User: I have two sequences to work from. The first is the target, a secreted protein from Kutzneria, possibly just one domain of it.
Target: MNAPDTREPAVIVLLPVPDERLPSGPIWTFLDGHSDGVTVVSRPADRQVVLDARALATEGTQAVLRFTPRTTRAVAAALLAAADHIEQQETR
The second is the binder, a nanobody, numbered straight along the chain.
Starting binder: QVQLVESGGGSVQAGGSLRLSCAASGVISNILVMGWFRQAPGKQREFVAAIKVSNGKTYYADSVKGRFTITRDNAKNTMYLQMDSLKPEDTAVYYCNALVYGEGGGTNQYWGQGTQVTVSS
Where do they meet?

Model: Mostly on the target's strands. Its surface there mixes greasy residues (Leu22, Ile27, Leu31, Val41, Val64), acids (Asp19, Glu20) and arginines (Arg43, Arg54, Arg66), with Leu56 and Ala57 in a loop alongside. The binder's CDR1 and CDR2 cover the Asp19 to Leu31 side, while CDR3 runs along the arginines. One caution: the structures and the binding outcomes are all computed, with no experiment behind them. The starting binder is our first reference.

User: First variant: lysine in place of Ser54, phenylalanine in place of Tyr59, alanine in place of Gly105 and proline in place of Thr107. In CDR2, Ser54 hydrogen-bonds to target Asp19 and Tyr59 packs on target Leu31. In CDR3, Gly105 only grazes the target, but Thr107 packs on target Thr39 and Asp52 and hydrogen-bonds to Asp52, Arg54 and Gln62. Which way does predicted affinity move?

Model: Downward, by a wide margin, so the reference stays. The model finds no placement it trusts, so there are no new contacts to read. Proline has no backbone N-H to offer and lacks threonine's hydroxyl, which may hurt at 107, but four swaps came together and the blame can't be divided.

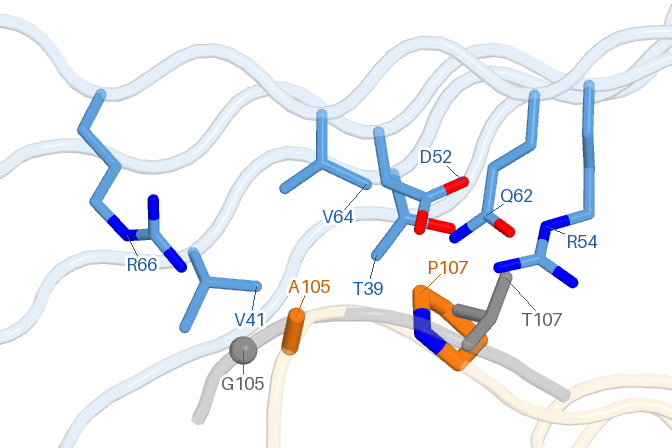
Proline in place of Thr107 and alanine in place of Gly105, new side chains orange over the old in gray, with target residues including Asp52, Arg54 and Gln62 in blue. Throughout, dashed lines are the polar contacts of just the one model drawn; the description keeps to bonds found in a majority of the models.

User: Next, aspartate in place of Asn30, arginine in place of Tyr59, phenylalanine in place of Leu99 and tyrosine in place of Gln109. Asn30, in CDR1, brushes target Leu22. Leu99 and Gln109, both in CDR3, pack on target Arg54 and Leu56, and Gln109 also hydrogen-bonds to both. Where does this variant land relative to the reference?

Model: Far below it, by prediction, and the reference is unchanged. Again no reliable pose emerges. One likely problem is arginine at 59, which sets a charge where tyrosine covered greasy Leu31 of the target. The other three swaps may matter as much.

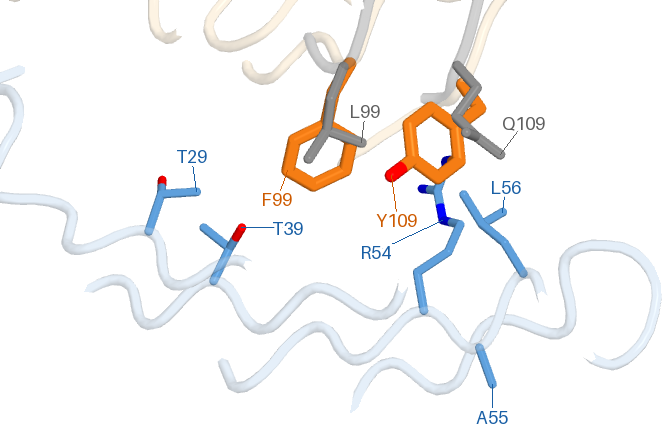
Tyrosine in place of Gln109 and phenylalanine in place of Leu99, near target Arg54, Ala55 and Leu56.

User: What about glycine in place of Tyr59, lysine in place of Leu99 and arginine in place of Gln109? Those are the same three contact positions, facing target Leu31, Arg54 and Leu56. Is that favourable or unfavourable for predicted binding?

Model: Unfavourable, though the drop is plain rather than drastic. The reference holds. The pose is once more too uncertain to give contacts. Lysine and arginine both bring positive charge towards the target's Arg54, so repulsion is a fair guess, while glycine gives up the side chain that covered Leu31.

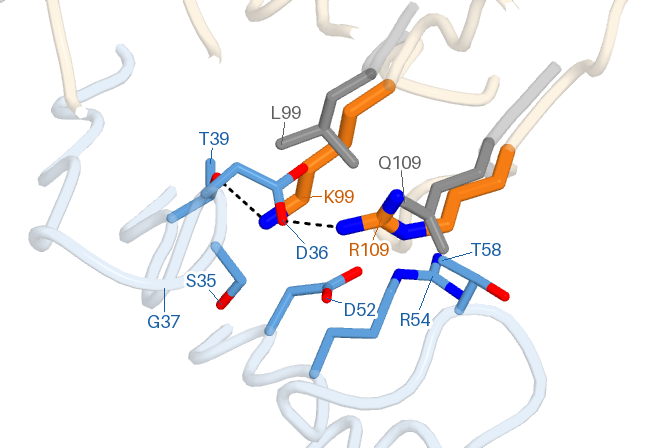
Arginine in place of Gln109 and lysine in place of Leu99, with target residues including Arg54, Asp52 and Ser35.

User: Now a single swap: aspartate in place of Asn108, a CDR3 residue that only skims target Arg54. Is predicted binding increased, decreased or unchanged?

Model: Unchanged, more or less, and the reference stays as it was. Aspartate skims Arg54 just as asparagine did. An acid near an arginine sounds promising, but the contact is probably too slight for the charge to count.

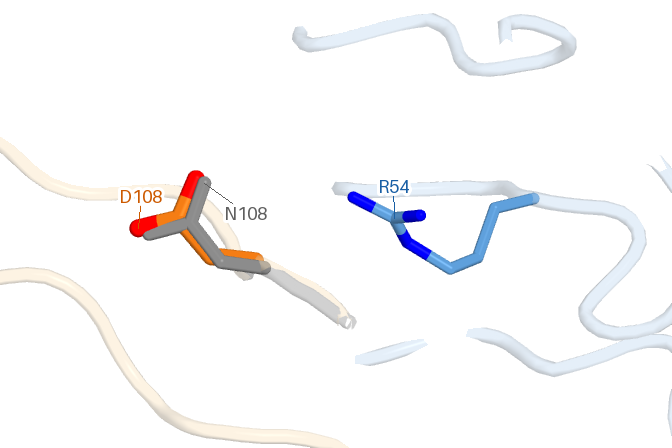
Aspartate in place of Asn108, beside target Arg54.

User: Then histidine in place of Asn30, aspartate in place of Gly104, and serine in place of both Gly105 and Gly106. Asn30 brushes target Leu22. Gly104 makes a backbone hydrogen bond to target Arg66, and the other two glycines have only glancing contacts. Which direction does predicted affinity take?

Model: Upward, and all four swaps carry forward into a new reference. His30 now hydrogen-bonds to target Glu20 and packs on Leu22. Ser105 packs on Arg43 and hydrogen-bonds to Arg66, Ser106 packs on Val64, and Asp104 keeps the backbone bond. Leu32 loses its packing on Ile27, and Tyr101 its hydrogen bond to Arg43. The gain probably comes from side chains reaching the target where there was little or none before, though no single swap can claim it.

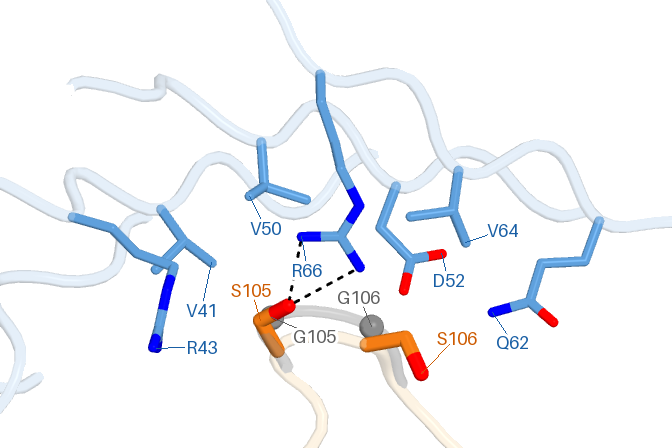
Serine in place of Gly105 and of Gly106, near target Arg43, Val64 and Arg66.

User: On that reference, try leucine in place of Lys52, alanine in place of Ser54, arginine in place of Tyr101 and glutamate in place of Gln109. Lys52, in CDR2, forms a salt bridge with target Asp19. Ser54 hydrogen-bonds to the same residue. Tyr101, in CDR3, packs on target Leu22, Ile27 and Val41, and Gln109 still holds Arg54 and Leu56. Where does it land?

Model: Below the reference, the model predicts, so none of the four is kept. Glu109 does form a salt bridge with target Arg54, but its contact with Leu56 goes. Leu52 only packs on Asp19 and Thr29, and Arg101 keeps only Leu22. Losing the lysine's charge pairing and the tyrosine's greasy contacts likely outweighs the new bridge, though the swaps aren't separated.

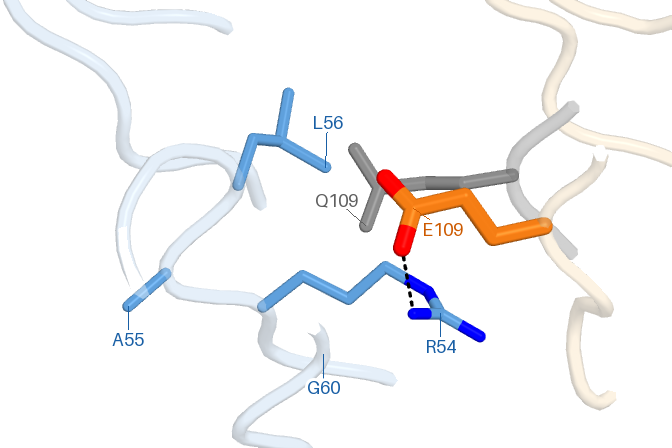
Glutamate in place of Gln109, near target Arg54 and Leu56.

User: Serine in place of Thr107, alone. The threonine packs on target Thr39 and Asp52 as well as hydrogen-bonding to Asp52, Arg54 and Gln62. Favourable or unfavourable?

Model: Unfavourable, by prediction, and the reference keeps its threonine. Ser107 retains the hydrogen bonds and even adds a side-chain one to Gln62, but the packing on Thr39 and Asp52 disappears, as does Leu99's on Arg54. Serine differs from threonine by one methyl group, so that small greasy piece seems to matter.

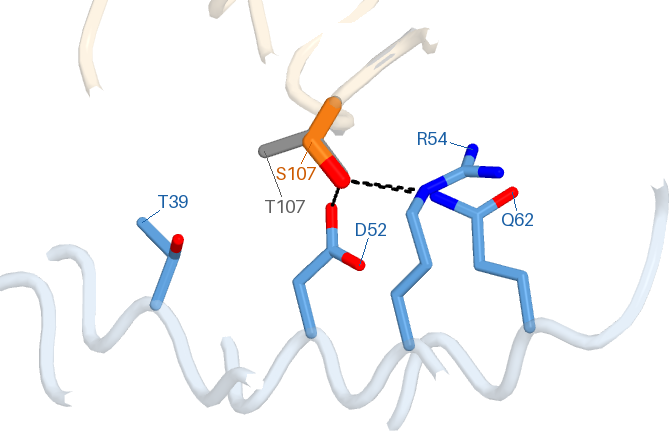
Serine in place of Thr107, surrounded by target Thr39, Asp52, Arg54 and Gln62.

User: Arginine in place of Leu32, proline in place of Tyr101 and tryptophan in place of Thr107. Leu32, in CDR1, now just grazes target Glu20, Thr29 and Thr39; the other two have the contacts we've covered. How would you classify the effect on predicted binding?

Model: Decreased, and heavily. The reference stands. No dependable pose comes out. Tryptophan is far bulkier than threonine and may not fit where Thr107 sits, but the other two swaps could be equally to blame.

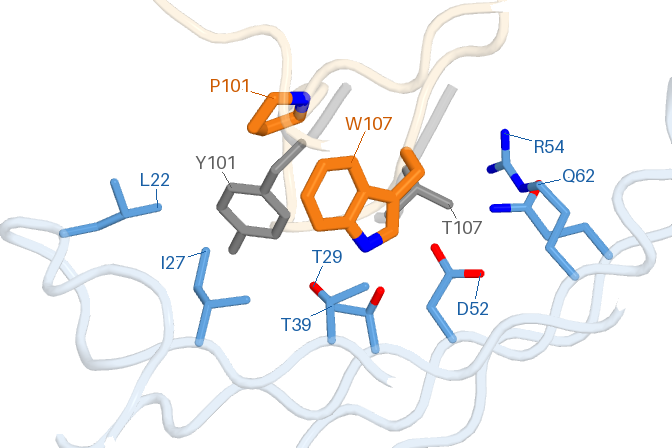
Tryptophan in place of Thr107 and proline in place of Tyr101, with target residues including Ile27, Asp52 and Arg54.

User: Leucine in place of Tyr101, on its own. The tyrosine packs on target Leu22, Ile27 and Val41. Which way does predicted affinity go?

Model: Upward, and Leu101 joins the reference. It touches less itself, packing only on Ile27. Its neighbours do more: Asp104 gains a salt bridge with target Arg66, and Ser105 packs on Val41 and Val50. Perhaps the smaller side chain gives them room while staying greasy enough for Ile27.

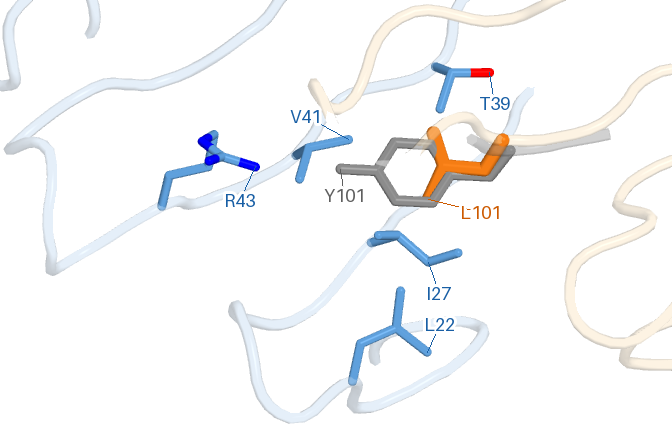
Leucine in place of Tyr101, near target Leu22, Ile27 and Val41.

User: With that in place, proline in place of Leu32, phenylalanine in place of Tyr59, arginine in place of Ser106 and glutamate in place of Thr107. Leu32 grazes target Ile27, Tyr59 packs on Leu31, Ser106 packs on Val64, and Thr107 has its usual network. Where does this variant stand against the reference?

Model: Far below it in the predictions, so the reference doesn't move. Phe59 and Arg106 keep their predecessors' packing, and Pro32 packs on Thr29. Glu107 bridges to Arg54 but sits close to target Asp52, another acid, and Asp104 loses its salt bridge with Arg66. Repulsion at 107 is a plausible cause, not an isolated one.

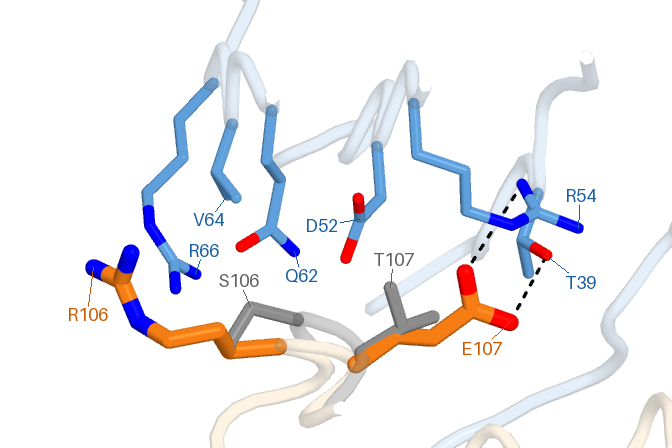
Glutamate in place of Thr107 and arginine in place of Ser106, near target Asp52, Arg54 and Val64.

User: Threonine in place of Ile28, glycine in place of Ser54 and glycine in place of Ser105. Ile28, in CDR1, has no steady contact. Ser54 hydrogen-bonds to target Asp19, and Ser105 packs on Val41, Arg43 and Val50 and hydrogen-bonds to Arg43. Favourable or not?

Model: Neither; it looks neutral, and the reference is kept. Both glycines merely graze the target. In partial exchange, Leu32 packs on Ile27, Asn55 hydrogen-bonds to Asp19 and Trp111 packs on Ala57. Those gains may offset the losses.

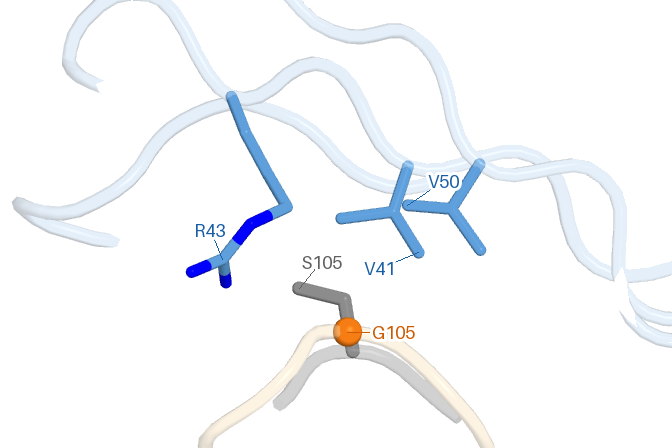
Glycine in place of Ser105, near target Val41, Arg43 and Val50.

User: Glycine in place of Ser54 again, now with valine in place of Tyr59 and leucine in place of Gly102. Ser54 bonds to target Asp19, Tyr59 packs on Leu31, and Gly102, in CDR3, has no steady contact. Is predicted binding increased, decreased or unchanged?

Model: Increased, and all three swaps enter the reference. Val59 still packs on Leu31, being greasy itself. Leu102 touches nothing steadily. Around them, His30 packs on target Glu20, Leu32 on Ile27 and Lys52 on Asp19. The contacts don't show which swap brings the gain.

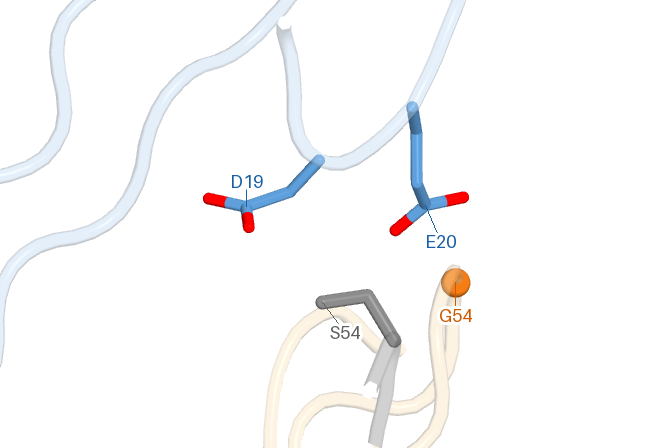
Glycine in place of Ser54, near target Asp19 and Glu20.

User: Leucine in place of Ile31, aspartate in place of Leu32 and proline in place of Asp104. Ile31, in CDR1, skims target Glu20; Leu32 packs on Ile27; Asp104 holds Arg66 by salt bridge and backbone hydrogen bond. Which direction now?

Model: Downward, steeply, according to the model, and the reference remains. There is no trustworthy pose. Aspartate puts a charge where leucine met greasy Ile27, and proline can't form Asp104's salt bridge. Either could contribute.

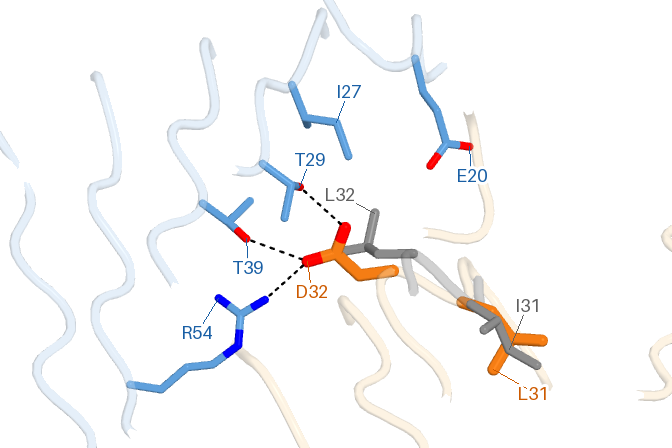
Aspartate in place of Leu32 and leucine in place of Ile31, near target Glu20, Ile27 and Thr29.

User: Arginine in place of Ser106, by itself this time. The serine packs on target Val64. Where does it land?

Model: About on par, by prediction, so serine stays in the reference. Arg106 packs on Val64 too, and the longer, charged side chain gains no new partner, which may be why little changes.

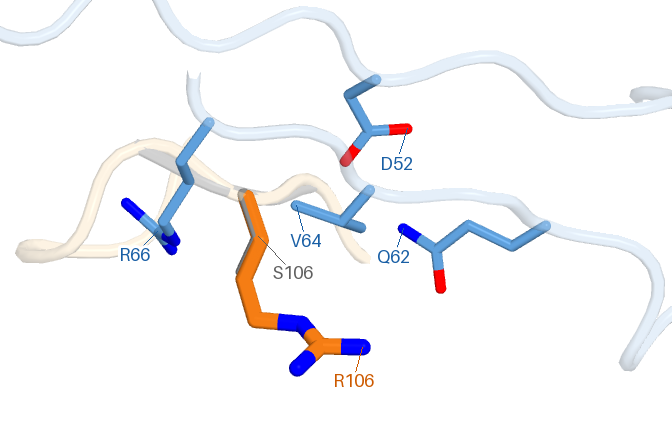
Arginine in place of Ser106, near target Val64, Gln62 and Arg66.

User: Valine in place of Gly54, glutamine in place of Glu103 and serine in place of Asp104. Gly54 grazes target Asp19 and Glu20, Glu103 makes a backbone hydrogen bond to Arg43, and Asp104 grips Arg66. Favourable or unfavourable?

Model: Unfavourable, in the model's view, and the reference is unchanged. Gln103 and Ser104 keep the backbone bonds, but uncharged serine can't hold the salt bridge. Val54 packs on Asp19 and Glu20, while Leu32, Lys52 and Asn55 lose contacts nearby. The lost charge pair is a likely factor, with valine's bulk another candidate.

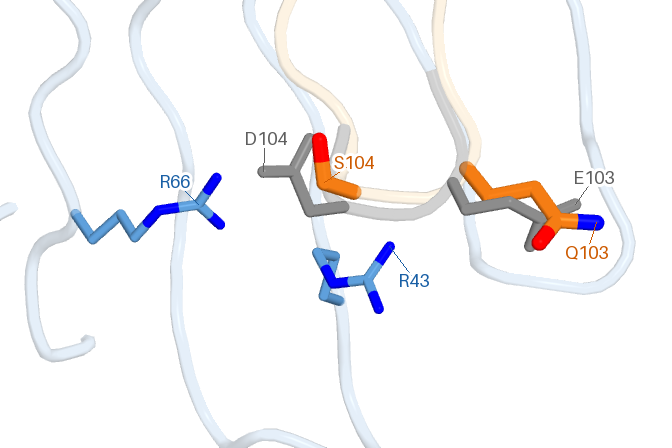
Serine in place of Asp104 and glutamine in place of Glu103, near target Arg43 and Arg66.

User: Histidine in place of Leu32, arginine in place of Gly54, asparagine in place of Ser106 and tyrosine in place of Thr107. The old residues pack on target Ile27, graze Asp19 and Glu20, pack on Val64, and anchor to Asp52, Arg54 and Gln62, in that order. What happens to predicted binding?

Model: It decreases greatly, and the reference stays. Arg54 of the binder gains a salt bridge with target Glu20, and His32 hydrogen-bonds to Thr29. But His30 loses its contacts, Asn106 has none that last, and Tyr107 only packs on target Arg54. Tyrosine's bulk probably doesn't suit the spot threonine fills, though again the swaps came as a group.

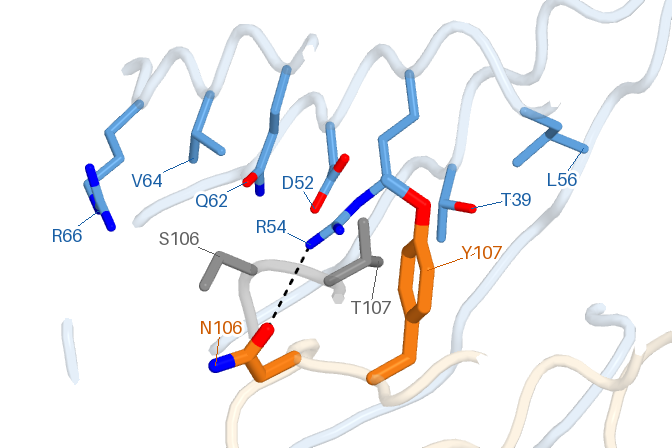
Tyrosine in place of Thr107 and asparagine in place of Ser106, with target residues including Asp52, Arg54 and Val64.

User: So which design comes out on top?

Model: The current reference, predicted to bind far better than the starting binder, with moderate confidence in its interface. It carries His30, Gly54, Val59, Leu101, Leu102, Asp104, Ser105 and Ser106.
Final binder: QVQLVESGGGSVQAGGSLRLSCAASGVISHILVMGWFRQAPGKQREFVAAIKVGNGKTVYADSVKGRFTITRDNAKNTMYLQMDSLKPEDTAVYYCNALVLLEDSSTNQYWGQGTQVTVSS

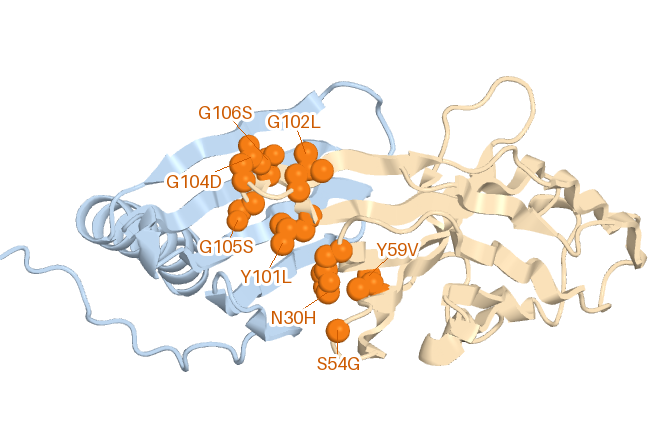
The whole final complex, target pale blue and binder pale orange, with the side chains that differ from the start as orange spheres.

User: What does this target want from a binder, then?

Model: The predictions favor threonine at 107 most clearly: small, able to hydrogen-bond, and with a methyl to pack. Serine alone falls short, and every group carrying a proline, tryptophan, glutamate or tyrosine there does worse. At 101, leucine beats tyrosine in a direct test, facing target Ile27.

The rest is less certain, because swaps were mixed. Greasy side chains look right at 32, 59 and 99, opposite Ile27, Leu31 and Arg54 with Leu56; charged replacements there appear only in losing groups. Lys52 suits Asp19, Asp104 suits Arg66, His30 suits Glu20, and Gln109 serves Arg54 and Leu56 together. Position 54 seems to tolerate glycine or serine, while bulkier valine, lysine and arginine turn up only in losing groups. Positions 106 and 108 are forgiving of the single swaps tried.

What to avoid, then, is bulk or acid at 107, positive charge facing the target's arginines, and giving up an existing charge pair for a contact that merely looks stronger.